# Side-chain substitutions in a nanobody designed against a Pseudomonas cation transporter

This site on a Pseudomonas cation transporter poses a problem of mixed chemistry. Leucines, a valine and a proline lie close to arginines, histidines and aspartates, so a binder must cover nonpolar surface while accommodating nearby charges. All structures and binding effects described here are computed, and none has been measured.

Target sequence: MRLHELPLAVQAGQVKSLELISLEGGTYILTAVTAGNPLSVKDDNGVVLRLRSVEHARDLLQGVPELPFQLVHAEAHDQMCGMPPAASEPLRVPIAMRSAW

Starting nanobody: QVQLVESVGGLVQPGDSLRLSCAASGPDTSLYNYAWFRQVPGKEREFVSHINVFLQTTYADSVEGRFTISRDSAKRTVYLQMNTLAPEDTAAYYCAAKLRYSRYPGDPSEYESWGQGTLVTVSS

Predicted starting complex, target first:
Amino acid sequence: MRLHELPLAVQAGQVKSLELISLEGGTYILTAVTAGNPLSVKDDNGVVLRLRSVEHARDLLQGVPELPFQLVHAEAHDQMCGMPPAASEPLRVPIAMRSAW
Amino acid sequence: QVQLVESVGGLVQPGDSLRLSCAASGPDTSLYNYAWFRQVPGKEREFVSHINVFLQTTYADSVEGRFTISRDSAKRTVYLQMNTLAPEDTAAYYCAAKLRYSRYPGDPSEYESWGQGTLVTVSS
């Protein structure tokens, strides 16, 4: 989903919630939860947006209608031995979509 | 911060069209909001147009219907298409950028990065 499409998609009820996924290196990606599979939010070139902080995401989302918003920590990938990951789900924490100020 | 460089302006006649471009460089250029301002010597900078990350646009009343702002993230470039130019459009035009959401896009103090300016002259 392109970033410029997001406000209208939310307004039309096509997006049920947003997830902010924390990646290694202190960057974040934004995912729109729809009736289908989750869709990464991308720039106009189809490149997945990388955000600098939770506050950067909240500031950006001031242009998007308010809806449920969660912080998600990405699971570690087992890149060394190929063992299946532990049967654990990613941590999801509901967070405010607007700054408390 | 992003760095901004405007295209060369020009000398045109009333009724002509001109397209300005603003090349942005640096990290995260696709996440910035961009604007055009203009300044006549001896006056304060005047808001012209703004475009946000959602491609939503705002125009000063004096240019609405004649000017069009656009952005091309692949080229890291912001454009100002100026149609039906009049002598009152003569000014130095400045590209500006801010990372934060633009509640009041017409306030020049909210912009963190500015181009060097380019002169547009409309004469008969």

Numbering is sequential along each chain and follows no antibody convention. Mutations are always in the nanobody. Each variant is made from, and compared with, the template, which is the best design up to that point.

## The loops around target L3, L49 and R52

The first variant changes L to K at position 31 in CDR1 and R to Y at position 100 in CDR3. It is predicted to be a much weaker hit than the starting template, with no reliable binding mode. L31 rests against target L49 and L51, while R100 only grazes target D59. A charged lysine probably suits those leucines poorly, although the two mutations cannot be separated here.

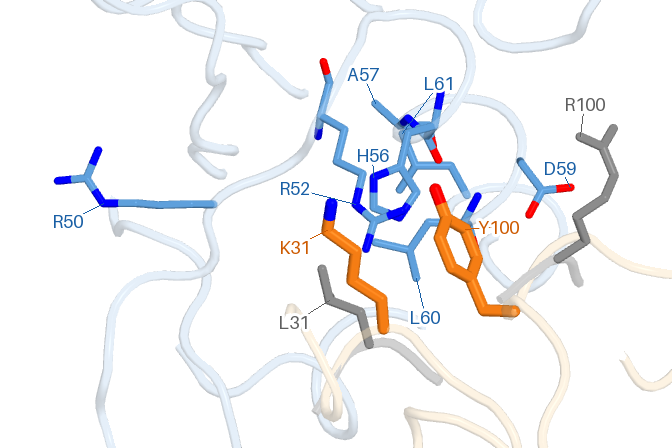
L to K at position 31 and R to Y at position 100, overlaid on the template pose near target R52, H56, D59 and L60, with old side chains gray, new ones orange and target residues blue. In every panel, a dashed line is a polar contact in that particular model; the text follows the consensus of the predictions, so the two can differ.

With V to I at position 53 in CDR2 and R to H at position 100, predicted affinity falls sharply. V53 lies against target L3 and L60, and the variant has no dependable pose. Isoleucine preserves the nonpolar character but adds a carbon, which may be too much for this space. The histidine could also contribute.

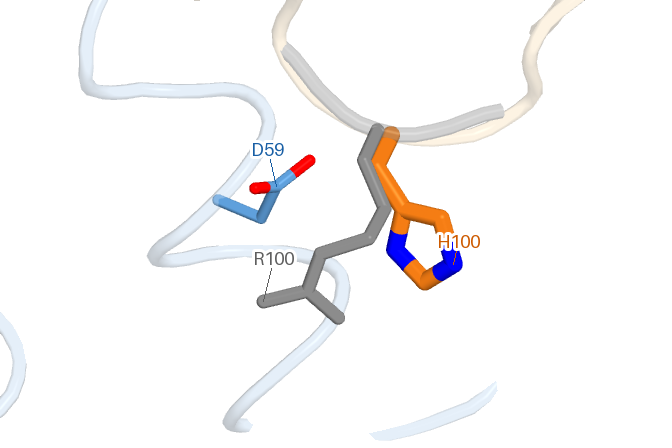
R to H at position 100, overlaid on the template pose beside target D59.

Our calculations indicate that S to T at position 30, together with L to M at position 99, favors complex formation. S30 only brushes target D43, whereas T30 packs against it. Likewise, L99 hardly reaches target R52, H56 and D59, whereas M99 settles against R52 and H56. The added methyl group and the longer, flexible methionine may each close a gap. This variant becomes the template.

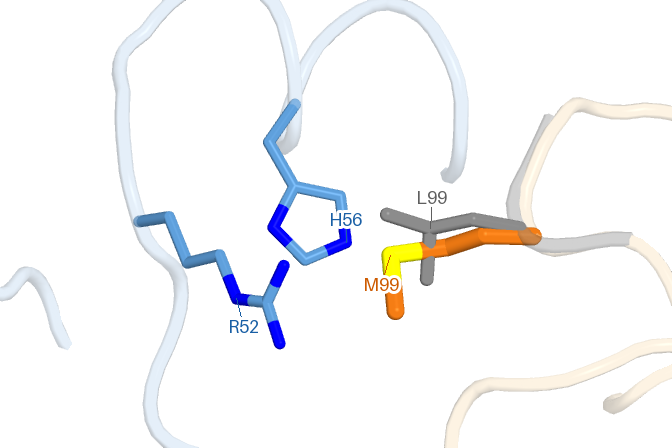
L to M at position 99, with target R52 and H56.

The nanobody with L to I at position 31 and V to I at position 53 is a far weaker predicted hit, and no credible complex emerges. In this template, L31 contacts target L49 and V53 contacts target L3. Both replacements remain hydrophobic, which suggests that shape matters as well as polarity.

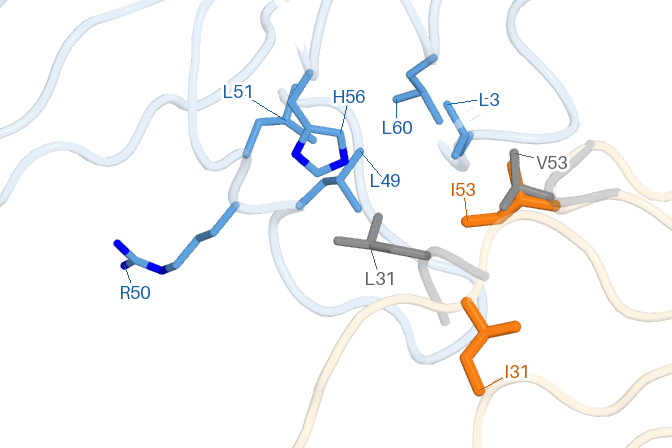
L to I at position 31 and V to I at position 53, overlaid on the template pose near target L3, L49, L51 and L60.

For D to I at position 28 in CDR1, combined with R to I at position 103 in CDR3, predicted affinity drops steeply and the pose becomes uncertain. D28 forms a salt bridge with target R52, which isoleucine cannot do. Because R103 makes only glancing contact with target Q62, the lost charge pair is the likelier cause.

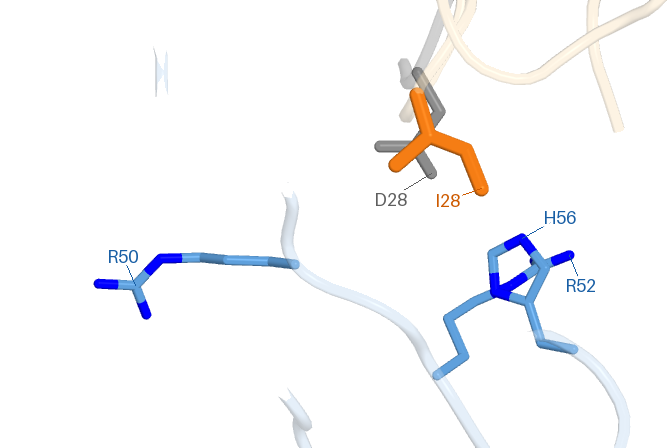
D to I at position 28, with target R50, R52 and H56.

Changing M to E at position 99 and R to K at position 103 is calculated to favor the complex. The packing of M99 on target R52 and H56 gives way to a salt bridge between E99 and R52. K103 has no persistent target contact, where R103 skimmed Q62. Pairing a carboxylate with the arginine plausibly explains the gain, though it is not tested alone. Both mutations enter the template.

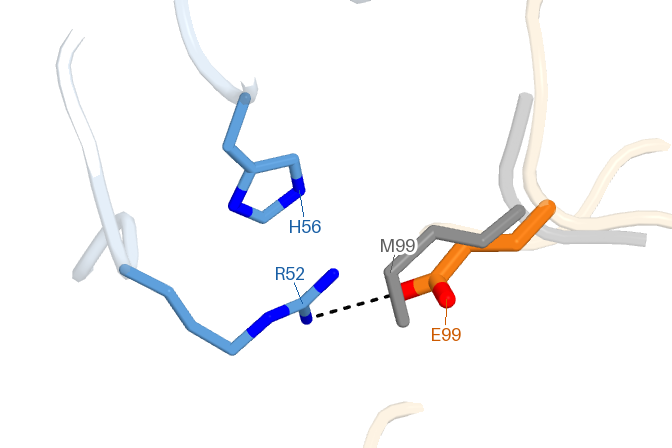
M to E at position 99, with target R52 and H56.

## CDR2 and the surface around target H4 and P7

A variant carrying V to A at position 53 and F to Y at position 54 is modelled as a much weaker hit than the template. V53 packs on target L3, but the shorter A53 scarcely touches L3 and H4. F54 covers target L3, H4, P7, G63 and V64. Y54 keeps these contacts except H4, adds packing on L60 and hydrogen-bonds to the L60 backbone. The new bond evidently does not compensate, perhaps because alanine leaves a gap or the hydroxyl shifts the ring.

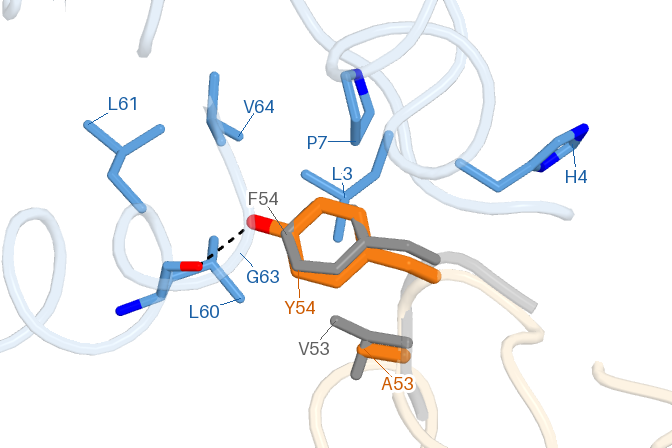
V to A at position 53 and F to Y at position 54, with target L3, H4, P7, L60, G63 and V64.

Predicted affinity also falls far with V to L at position 53 and F to L at position 54. No reliable pose remains to replace the contacts of V53 with target L3 and of F54 with its broader patch. Leucine is bulkier than valine and lacks the flat face of phenylalanine, so either site may fit badly.

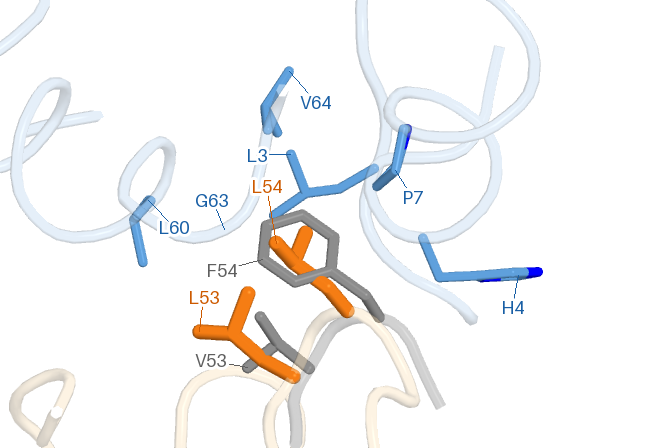
V to L at position 53 and F to L at position 54, with target L3, H4, P7 and V64.

In our calculations, F to W at position 54 with L to E at position 55 strongly disfavors the complex, leaving its geometry undefined. Tryptophan may be too large for the space F54 occupies. Glutamate, meanwhile, puts a charge where L55 packs against target H4.

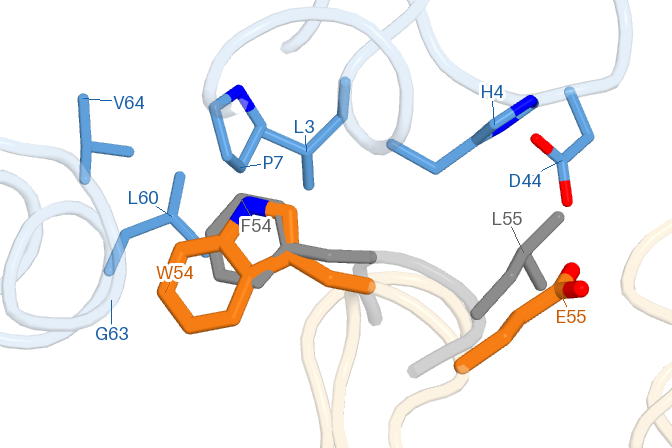
F to W at position 54 and L to E at position 55, with target L3, H4, P7 and D44.

The combination of F to I at position 54 and L to G at position 55 gives a far weaker predicted hit that cannot be placed with confidence. It removes both the ring spanning target L3, P7 and V64 and the side chain resting on target H4. Glycine may also loosen the loop.

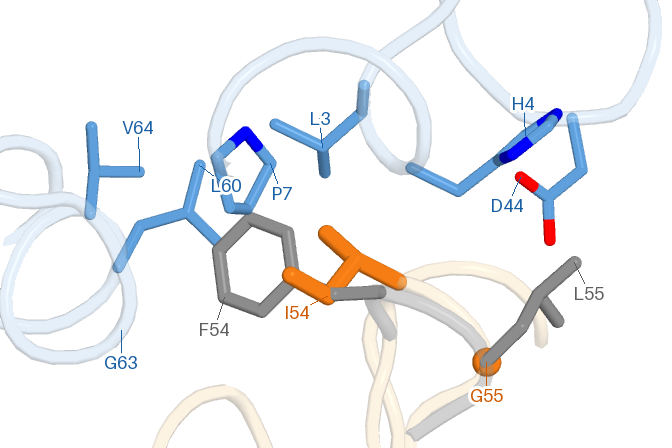
F to I at position 54 and L to G at position 55, overlaid on the template pose near target L3, H4, P7 and V64.

With F to N at position 54 and R to K at position 100, computed affinity declines steeply, again without a dependable pose. Lysine retains the charge of an arginine that only grazes target D59. The more probable cause is the small, polar asparagine, which is a poor match for the largely nonpolar patch beneath F54.

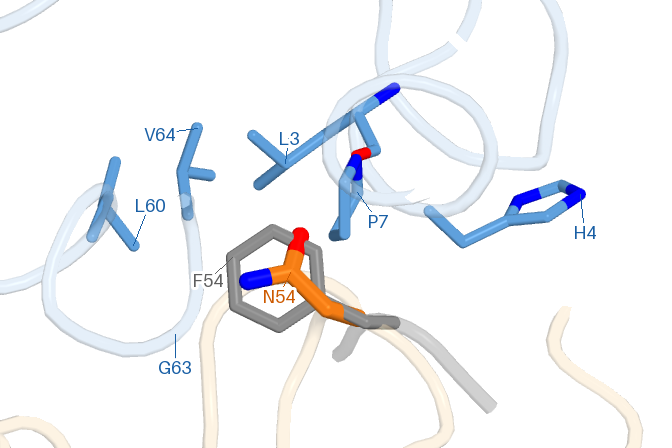
F to N at position 54, with target L3, H4, P7, G63 and V64.

## CDR3 and the target helix bearing H56 and D59

Our calculations indicate that R to Y at position 100, with Y to R at position 104, favors complex formation. In place of the marginal contact of R100 with target D59, Y100 hydrogen-bonds to target R52 and H56 and packs on H56, D59 and L60. Position 104 has no lasting target contact before or after. Elsewhere, nanobody L31 gains packing on target L60, and Y101 loses its backbone hydrogen bond to target D59.

Tyrosine seems suited to this mixed surface, offering a ring for packing and a hydroxyl for polar partners. Its presence in the first variant now points toward K31 as the problem there, although the templates differ. Both mutations are carried forward.

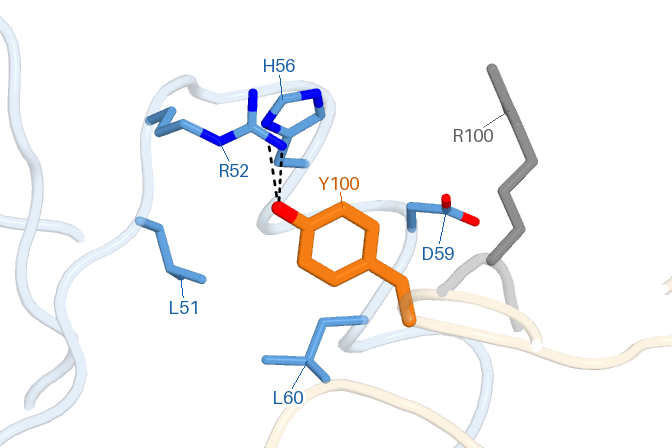
R to Y at position 100, with target R52, H56, D59 and L60.

The nanobody with Y to E at position 100 and Y to F at position 101 is a weaker predicted hit than this template. E100 loses the hydrogen bonds and packing of Y100 and only brushes target D59, a residue of like charge. F101 keeps the packing of Y101 on target Q62 and G63 but exchanges packing on D59 for a backbone hydrogen bond. L31 also loses target L60. Most of the lost contacts point to position 100.

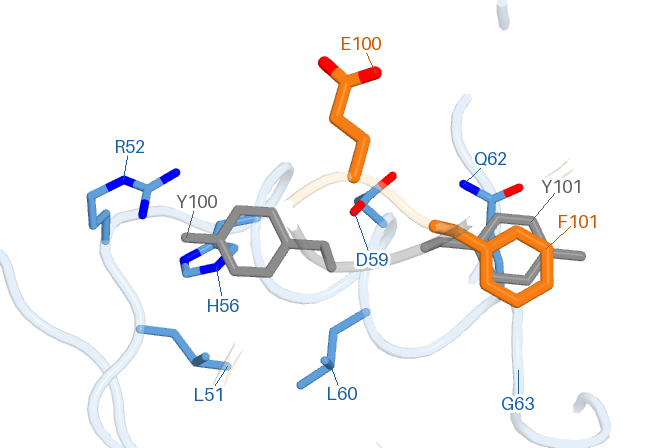
Y to E at position 100 and Y to F at position 101, with target R52, H56, D59, Q62 and G63.

## Contacts with target L49, H4 and G63

For L to H at position 31 and L to R at position 55, predicted affinity goes down sharply and no credible pose is found. L31 packs on target L49 and L60, and L55 on target H4. Both mutations put polar groups into contacts made by leucine, which probably costs packing.

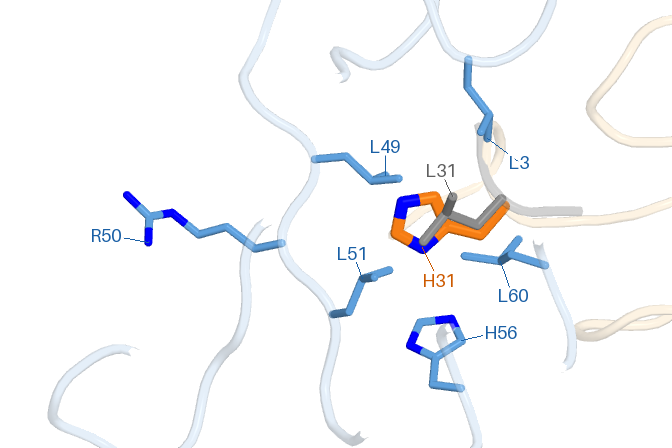
L to H at position 31, with target L3, L49, L51 and L60.

Changing L to W at position 31 and Y to Q at position 101 is calculated to strongly disfavor binding, with no settled arrangement of the chains. Tryptophan may crowd target L49 and L60. Glutamine lacks the ring that Y101 lays against target D59, Q62 and G63.

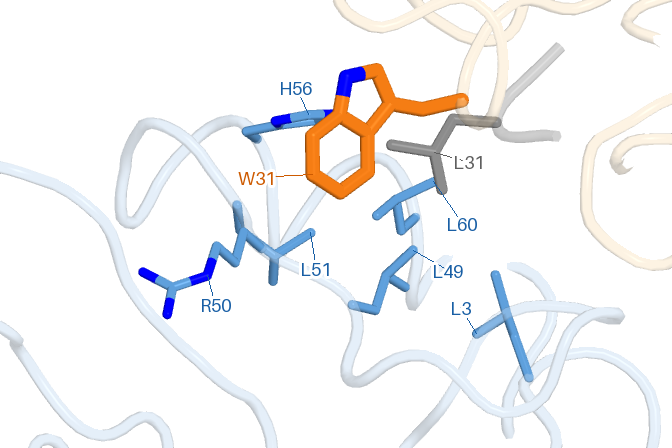
L to W at position 31, with target L3, L49, L51 and L60.

The variant with F to I at position 54 and Y to K at position 101 is a much weaker predicted hit and likewise lacks a reliable pose. Both lost rings contact target G63. Glycine has no side chain and leaves exposed backbone, which a flat ring may cover better than either replacement.

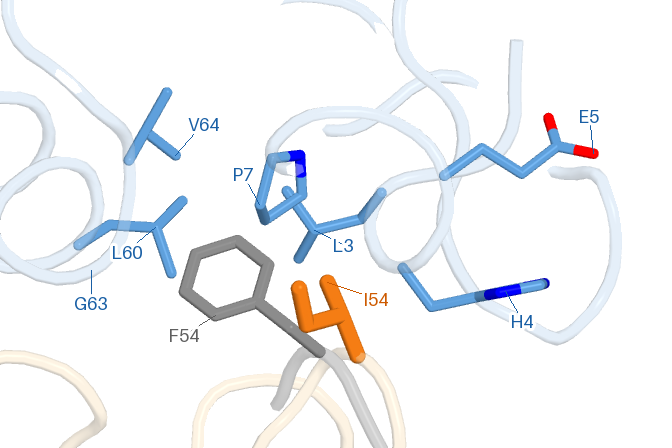
F to I at position 54, overlaid on the template pose near target L3, H4, P7, G63 and V64.

## The interface as a whole

The best design carries S to T at position 30, L to E at position 99, R to Y at position 100, R to K at position 103 and Y to R at position 104. It is predicted to bind far better than the starting nanobody, and its interface is modelled with confidence.

Best design: QVQLVESVGGLVQPGDSLRLSCAASGPDTTLYNYAWFRQVPGKEREFVSHINVFLQTTYADSVEGRFTISRDSAKRTVYLQMNTLAPEDTAAYYCAAKEYYSKRPGDPSEYESWGQGTLVTVSS

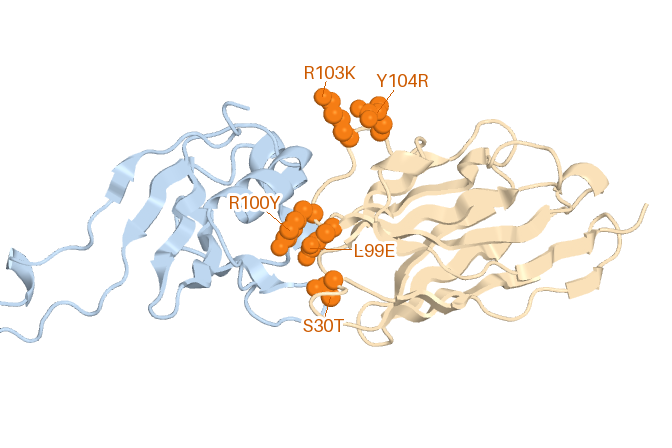
The complete complex, with the target pale blue, the nanobody pale orange and the side chains that differ from the start as orange spheres.

The predictions favor a closely fitted hydrophobic group: nanobody L31 on target L49 and L60, V53 on L3 and L60, F54 across L3, H4, P7, G63 and V64, and L55 on H4. Every variant altering these positions is predicted to be far worse, although each also carries a second mutation.

In CDR3, the predictions favor an acid at position 99 to pair with target R52, a tyrosine at position 100 to engage R52, H56, D59 and L60, and an aromatic ring at position 101 over Q62 and G63. Nanobody T30 packs on target D43, and framework S73 and A74 hydrogen-bond to target D44 and N45. Positions 103 and 104 make no stable contact.

The models argue against charged or polar groups, or changes of size and branching, within the hydrophobic group. They also caution against an acid at position 100, beside target D59, and against a nonpolar replacement for nanobody D28, the original partner of target R52.